The target is the bacterial divalent-cation tolerance protein CutA.

Target sequence: MLVITTASSKDEAEFLAGQIVQARLAACVNVVPGIESFYWWKGAMQVDREALLLVKTSAAKVDELTSLIREKHSYECPEVVALQPDAIAPHFKAWWKDNLPAESIAT

Starting binder sequence: SAARRARHARVAALLRRRLRRLGEPGVSAAKFRTLFEAVQFYKDRGWISREFFAEFAGELRAFLAANRGKMTPEQIRYLRQSIAYLESD

A model of the two together, with the target as the first chain:
Amino acid sequence: MLVITTASSKDEAEFLAGQIVQARLAACVNVVPGIESFYWWKGAMQVDREALLLVKTSAAKVDELTSLIREKHSYECPEVVALQPDAIAPHFKAWWKDNLPAESIAT
Amino acid sequence: SAARRARHARVAALLRRRLRRLGEPGVSAAKFRTLFEAVQFYKDRGWISREFFAEFAGELRAFLAANRGKMTPEQIRYLRQSIAYLESD
């Protein structure tokens, strides 16, 4: 499972990435700073500078991962979207699986 | 540098926003723990100034004084841990 979420800044994204990896809820997390988010809010178009997180996890951990993101995030209702990859290169798939223990270490 | 000052400003604003949200009705106890974890993370990386340590610790003390009667012992403990971490070397 590839999970996509956003954070208010690269600094928050790095905090969240650390929390996710420490909890063993992802094999790795990529932080992409400097995204711009366009959306409507109360009838006005908003443009916010944010950061994107790409979380390499498993289907079994998605619910716990989502709960952790909600708890640790500065937003009350953060965006969390889980995607199933159609294919993963075999060597990377093996590494991904090997770096996701069956249980989380802490919450 | 300008980049270092910009990062400090973003992190300071983020920490102050987290504190403000702790005063909202219905806030979970876990949000107090998350503030402590955020303080640890940003201080350990050197992204906030020593001047901010004293300022923010003062803001946390003011929050505690204003809200102690509405707080659980766990919430008080996390807030005090945040203060202690900001003031540690």

All structures here are computed, as is every verdict on whether binding rises, falls or holds; none is measured.

## Candidate 1

Problem: V11, in the binder's first helix, rests against target D11. What does V11->T do?

Solution: It is predicted to weaken binding, and the complex cannot be placed reliably. Threonine swaps a methyl for a hydroxyl, so this spot may prefer a nonpolar surface.

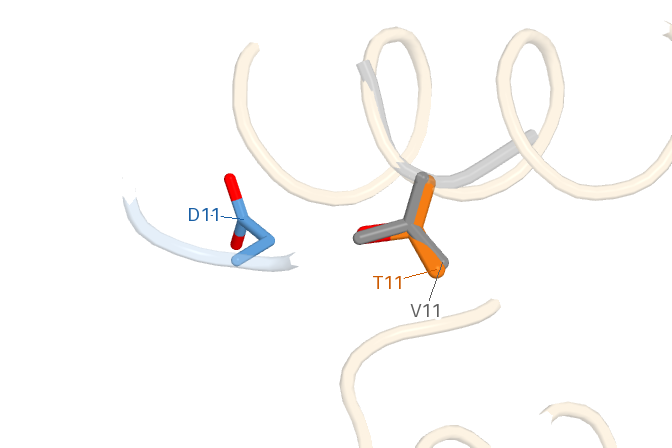
V11->T beside target D11, with the old side chain gray, the new one orange and target residues blue. The close-ups each come from a single predicted structure, whose polar contacts are dashed; the text counts only contacts that most of the models share.

## Candidate 2

Problem: Binder R10, also in helix 1, forms a salt bridge with target D11. How does R10->P fare?

Solution: Predicted affinity falls, with no dependable pose. Proline removes the charge and lacks the backbone NH that a helix uses for hydrogen bonding; either could matter.

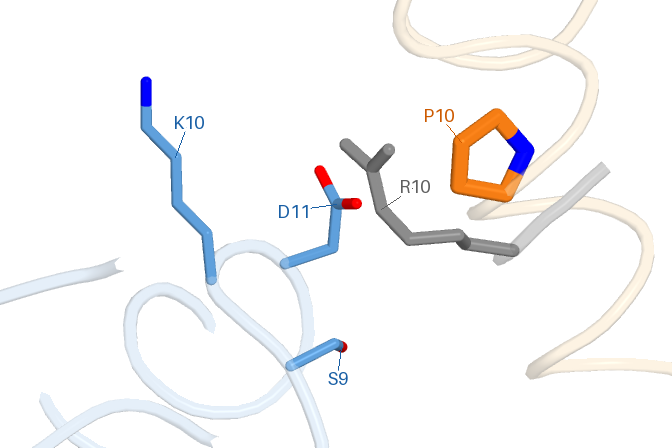
R10->P with target S9, K10 and D11.

## Candidate 3

Problem: In helix 1, binder R18 pairs with target E12, hydrogen-bonds to the K72 backbone and touches S74. Binder R21 bonds to the S74 backbone. What follows from R18->Q with R21->Q?

Solution: Computed binding goes down, and the arrangement is uncertain. Glutamine can donate hydrogen bonds, but it is shorter and uncharged, and may not reach these partners.

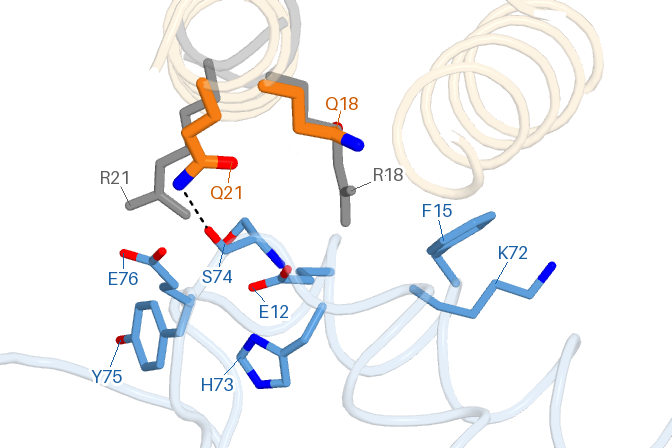
R18->Q and R21->Q near target E12, K72 and S74.

## Candidate 4

Problem: Binder L14, in helix 1, lies against target E12. Binder T34, in helix 2, contacts target F15 and K72 and hydrogen-bonds to the E71 backbone. What about L14->M with T34->I?

Solution: The calculation strongly disfavors the pair and finds no trustworthy pose. Isoleucine lacks threonine's hydroxyl and methionine is more flexible than leucine, but their effects cannot be separated.

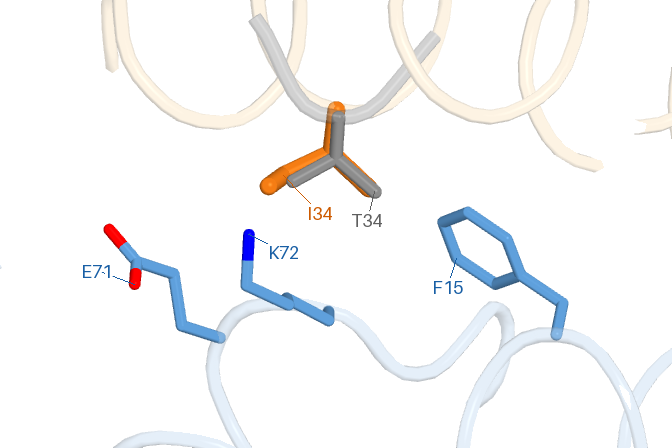
T34->I among target F15, E71 and K72.

## Candidate 5

Problem: Binder K31, in helix 2, hydrogen-bonds to the backbone of target R70, E71 and H73, while T34 sits against F15 and K72. Does K31->A with T34->S help or hurt?

Solution: Predicted affinity drops sharply, leaving the pose unresolved. Alanine cannot replace lysine's amine, which probably caps the end of a target helix. Serine keeps a hydroxyl but gives up a methyl that may aid packing.

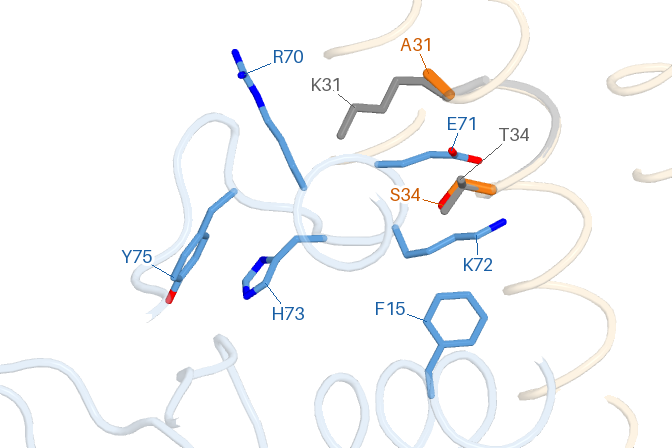
T34->S and K31->A, laid onto the earlier pose, with target F15, R70, E71, K72 and H73.

## Candidate 6

Problem: W47, in the binder loop after helix 2, leans on target D11 and E14. What does W47->Y bring?

Solution: It is predicted to strengthen binding and becomes the running best. Y47 hydrogen-bonds to target E14, and binder Y42 adds a bond to the target's E12 backbone. A ring tipped with a hydroxyl seems to suit this acidic patch better than the bulkier indole.

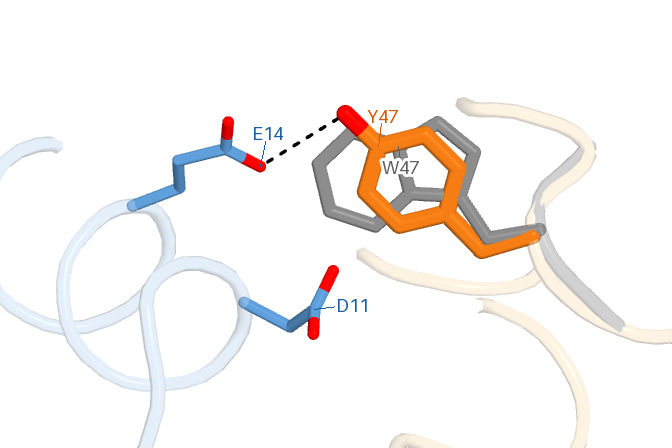
W47->Y beside target D11 and E14.

## Candidate 7

Problem: Binder R18 engages target E12, K72 and S74, and A30, in binder helix 2, touches target E71. How does R18->Q with A30->K compare with the running best?

Solution: Predicted affinity is lower. Q18 holds no lasting contact, and K30 touches E71 without forming a salt bridge. Binder R21 reaches target E76, but binder R17 loses its bond to target S8. The disengaged position 18 is a plausible cause, though it is not isolated.

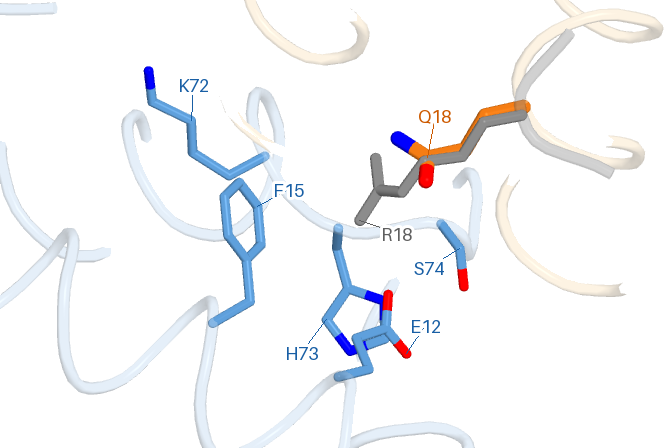
R18->Q with target E12, K72 and S74.

## Candidate 8

Problem: Binder R18 spans target E12, K72 and S74. Binder Y42, in helix 2, rests on target D11 and bonds to the D11 and E12 backbone. What happens with R18->Y and Y42->K?

Solution: Computed binding goes down steeply, and no reliable complex emerges. One edit removes a salt bridge and the other an aromatic ring; this candidate alone cannot say which matters.

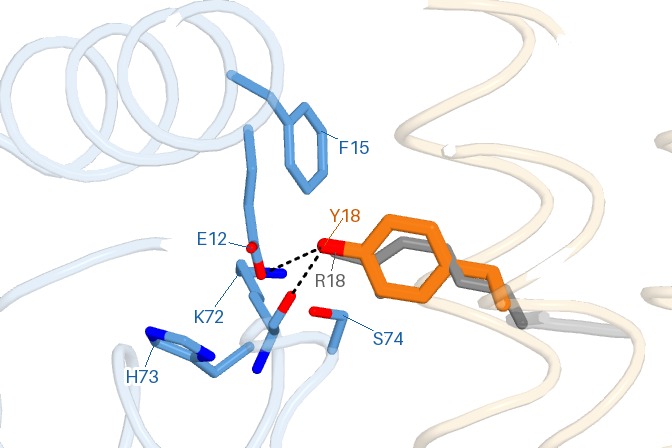
R18->Y near target E12, K72, H73 and S74.

## Candidate 9

Problem: Binder E37, in helix 2, lies against target F15 and pairs with K72, whose backbone binder R18 also holds. What if R18->Y comes with E37->L?

Solution: The calculation favors the pair, and both edits enter the running best. Y18 keeps the K72 backbone bond and lies against target H73 and S74, while L37 stays on F15. Binder R17 gains contact with target S74, and binder R21 with Y75 and E76. The salt bridges from binder positions 18, 33 and 37 all vanish, so better packing seems to outweigh them. In hindsight, Y42->K looks the likelier burden in candidate 8.

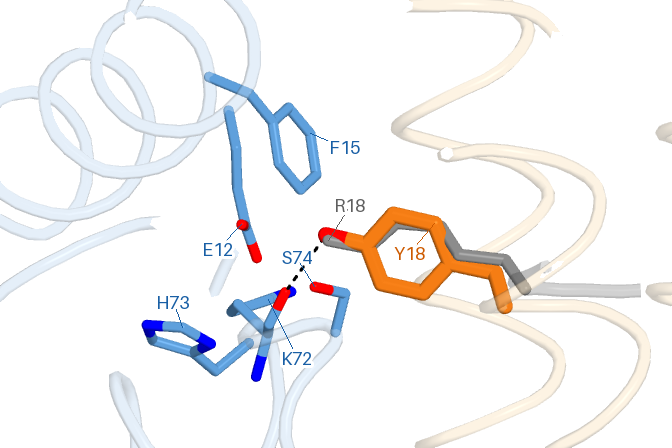
R18->Y beside target K72, H73 and S74.

## Candidate 10

Problem: Binder R10 pairs with target D11. What does the charge reversal R10->E do?

Solution: Predicted affinity falls far. E10 touches target S9 but sits close to the negative D11, so attraction has probably turned into repulsion.

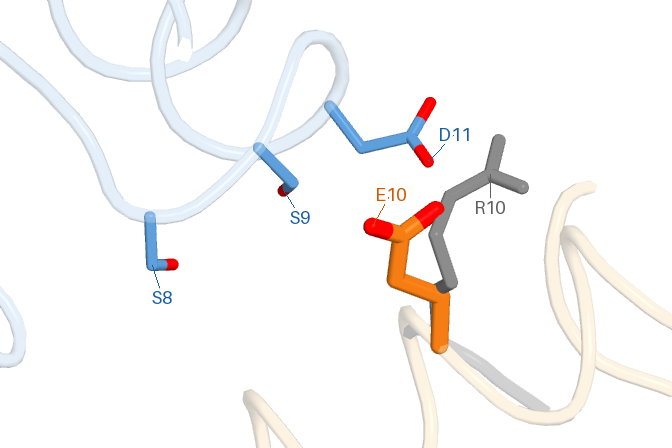
R10->E with target S8, S9 and D11.

## Candidate 11

Problem: Binder Y42 now contacts target D11 and F15 and bonds to the D11 backbone. M71, in a binder loop, has no steady target partner. How do Y42->F and M71->L fare?

Solution: Predicted affinity rises, and both are carried into the running best. F42 keeps the packing without the hydrogen bond, and L71 still has no steady partner. Binder R33 regains its salt bridge to target E71, while binder R21 loses its bond to Y75. The hydroxyl appears dispensable, but the contacts do not clearly explain the gain, and neither edit can claim it alone.

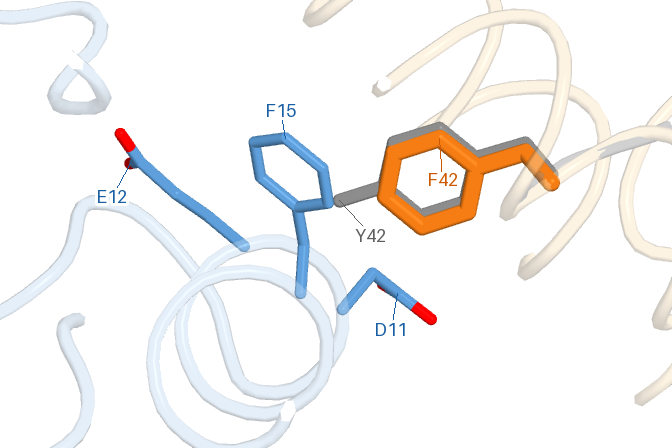
Y42->F with target D11, E12 and F15.

## Candidate 12

Problem: Binder L14 sits against target E12. What is the effect of L14->H?

Solution: It is predicted to weaken binding greatly. H14 still touches E12 and binder R21 picks up target Y75, but binder R17 loses target S74 and binder Y18 loses H73. The flat, polar ring may unsettle how helix 1 meets that target loop.

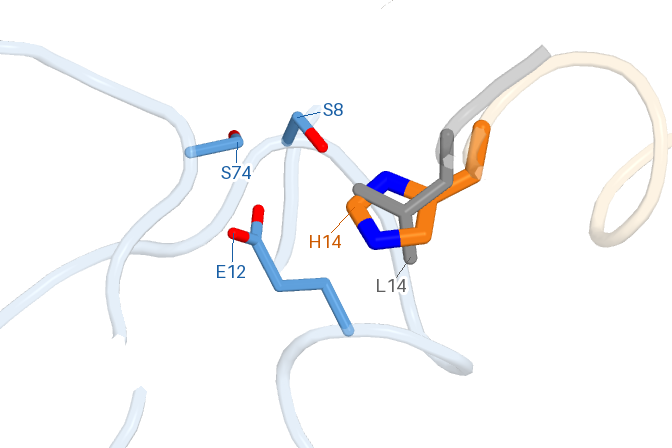
L14->H near target S8, E12 and S74.

## Candidate 13

Problem: Binder V11 touches target D11. Binder R33, in helix 2, pairs with target E71, lies near the positive K72, and both touches T107 and bonds to its backbone. What comes of V11->Y with R33->T?

Solution: Computed binding goes down heavily, with no credible pose. Tyrosine may crowd a space sized for valine, and threonine probably lacks the reach of arginine. Either could be responsible.

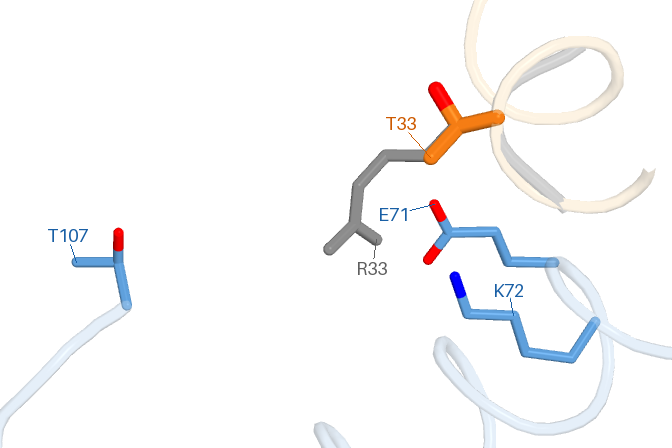
R33->T with target E71, K72 and T107.

## Candidate 14

Problem: In helix 1, binder R17 hydrogen-bonds to target S8 and S74, and Y18 holds the K72 backbone while covering H73 and S74. What about R17->P with Y18->D?

Solution: Predicted affinity is much lower, and the binder's placement is unclear. Proline likely distorts the helix, while aspartate replaces a broad ring with a negative charge near target E12.

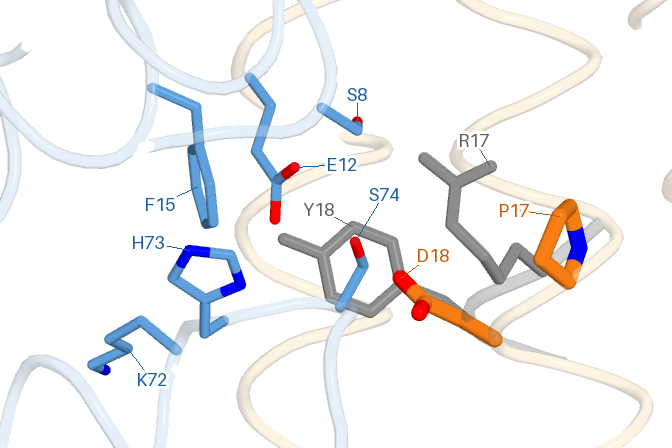
Y18->D and R17->P, laid onto the earlier pose, with target S8, E12, K72, H73 and S74.

## Candidate 15

Problem: Binder A30 touches target E71, and K31 bonds to the R70, E71 and H73 backbone. How does the more hydrophobic pair A30->L and K31->F do?

Solution: It is heavily disfavored by the calculation. L30 keeps the E71 contact, but F31 only grazes E71 and H73. Binder R33 loses its salt bridge, and binder R21 shifts its backbone bond from target S74 to H73. As in candidate 5, the missing amine is a likely cause, though K31 never changes alone.

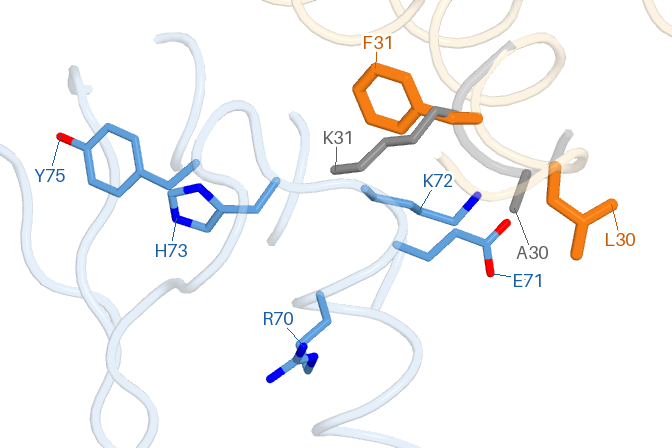
K31->F and A30->L beside target R70, E71 and H73.

## Candidate 16

Problem: Binder Y18 bonds to the target's K72 backbone and covers H73 and S74, while R33 engages target E71 and T107. What do Y18->F and R33->K change?

Solution: Predicted affinity holds about level, and the running best stays. F18 lies against K72, H73 and S74 with no hydrogen bond. K33 keeps only the T107 backbone bond, and binder R7 gains a salt bridge to target D11. The ring at 18 seems to matter more than its hydroxyl, although the changes could offset one another.

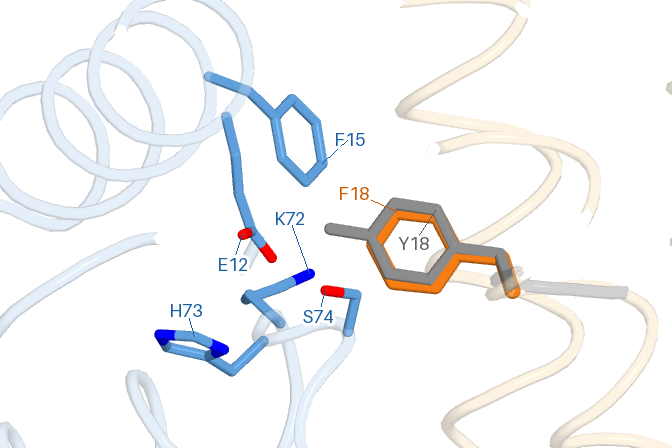
Y18->F with target K72, H73 and S74.

## Candidate 17

Problem: Binder Y18 lies along target H73 and S74 and holds the K72 backbone. What does the reversion Y18->R do by itself?

Solution: Computed binding goes down markedly. R18 restores the salt bridge to target E12 and keeps K72 and S74, but misses H73, and binder R17 loses both S8 and S74. This single edit shows that the calculation prefers tyrosine here, perhaps because the ring fits the loop and helps seat its neighbor.

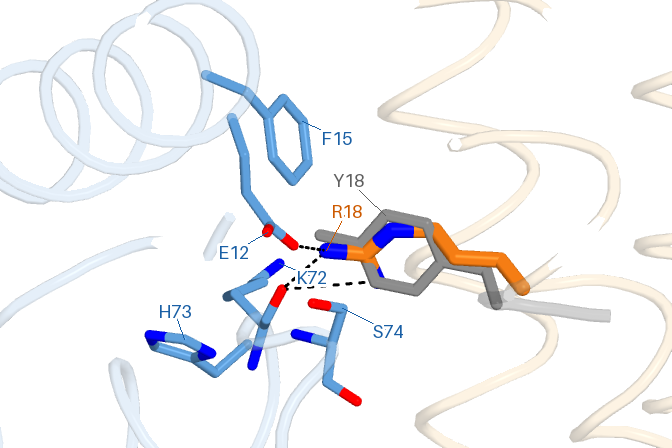
Y18->R with target E12, K72, H73 and S74.

## Candidate 18

Problem: Binder V11 and F42 both touch target D11, and F42 also meets F15. How do V11->K and F42->R fare beside that acidic residue?

Solution: The pair is predicted to weaken binding severely, and no convincing pose results. Despite the complementary charge, long polar side chains may be poor substitutes for close nonpolar packing, in line with candidate 8.

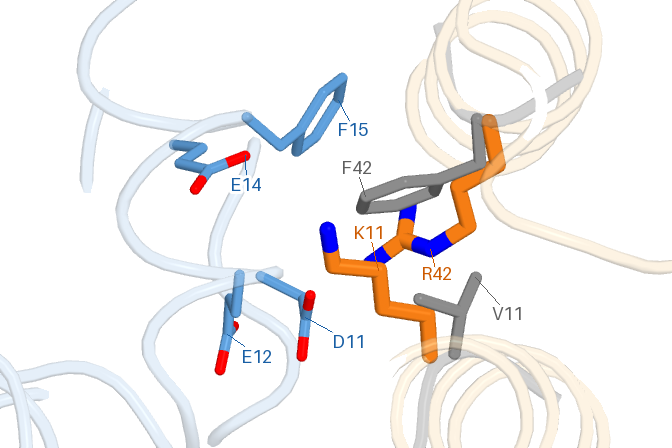
F42->R and V11->K, laid onto the earlier pose, with target D11, E12, E14 and F15.

## Candidate 19

Problem: Binder Y18 covers target H73 and S74, and F42 rests on D11 and F15. What results from Y18->R with F42->M?

Solution: Predicted affinity falls a long way. R18 again pairs with target E12, and M42 touches D11 but not F15. Binder R17 stops packing against target S74, and binder R33 loses its bridge to E71. Y18->R is already costly alone, so methionine's share is unknown.

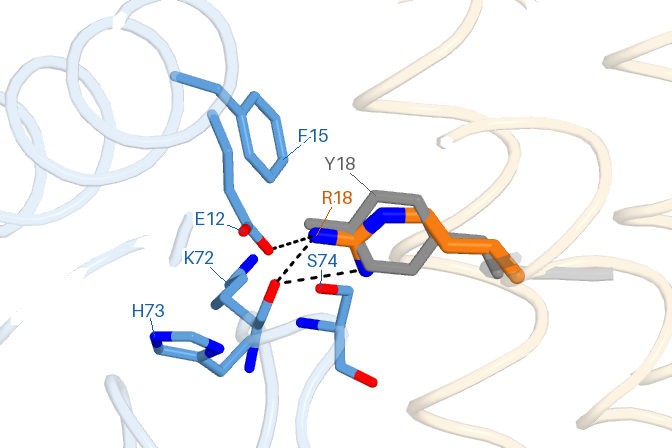
Y18->R near target E12, K72, H73 and S74.

## What CutA asks of a binder

The overall best is candidate 11, carrying R18->Y, E37->L, Y42->F, W47->Y and M71->L. Its predicted affinity is far higher than the starting design's, and its interface is modelled with confidence.

Final sequence: SAARRARHARVAALLRRYLRRLGEPGVSAAKFRTLFLAVQFFKDRGYISREFFAEFAGELRAFLAANRGKLTPEQIRYLRQSIAYLESD

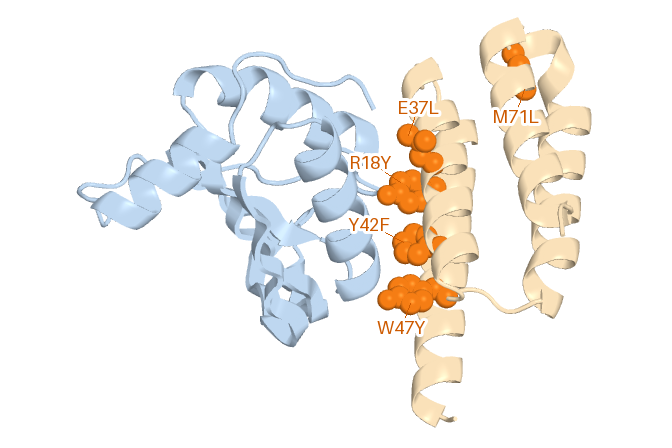
The final complex, with the target pale blue, the binder pale orange and side chains that differ from the start as orange spheres.

The predictions favor a largely nonpolar face around target F15, supplied by binder T34, L37, A38, F41 and F42. Against target D11 and E12, they favor valine at binder position 11 and leucine at 14. Along the target's H73 and S74, they favor an aromatic ring at binder position 18, ahead of an arginine that offers a salt bridge.

Polar groups are favored where they have definite partners: binder R10 for target D11, Y47 for E14, R17 for S8 and S74, and K31 for the R70, E71 and H73 backbone. Support is most direct for positions 10, 14, 18 and 47, where single edits yield interpretable structures.

The calculations argue against proline in helix 1, a negative charge facing target D11, and polar replacements at binder positions 11 and 14. From paired edits, they also caution against losing K31, changing T34 or putting a charge at 42. Acidic as this surface is, the predictions favor keeping the close packing and placing charges and hydrogen-bond donors around it.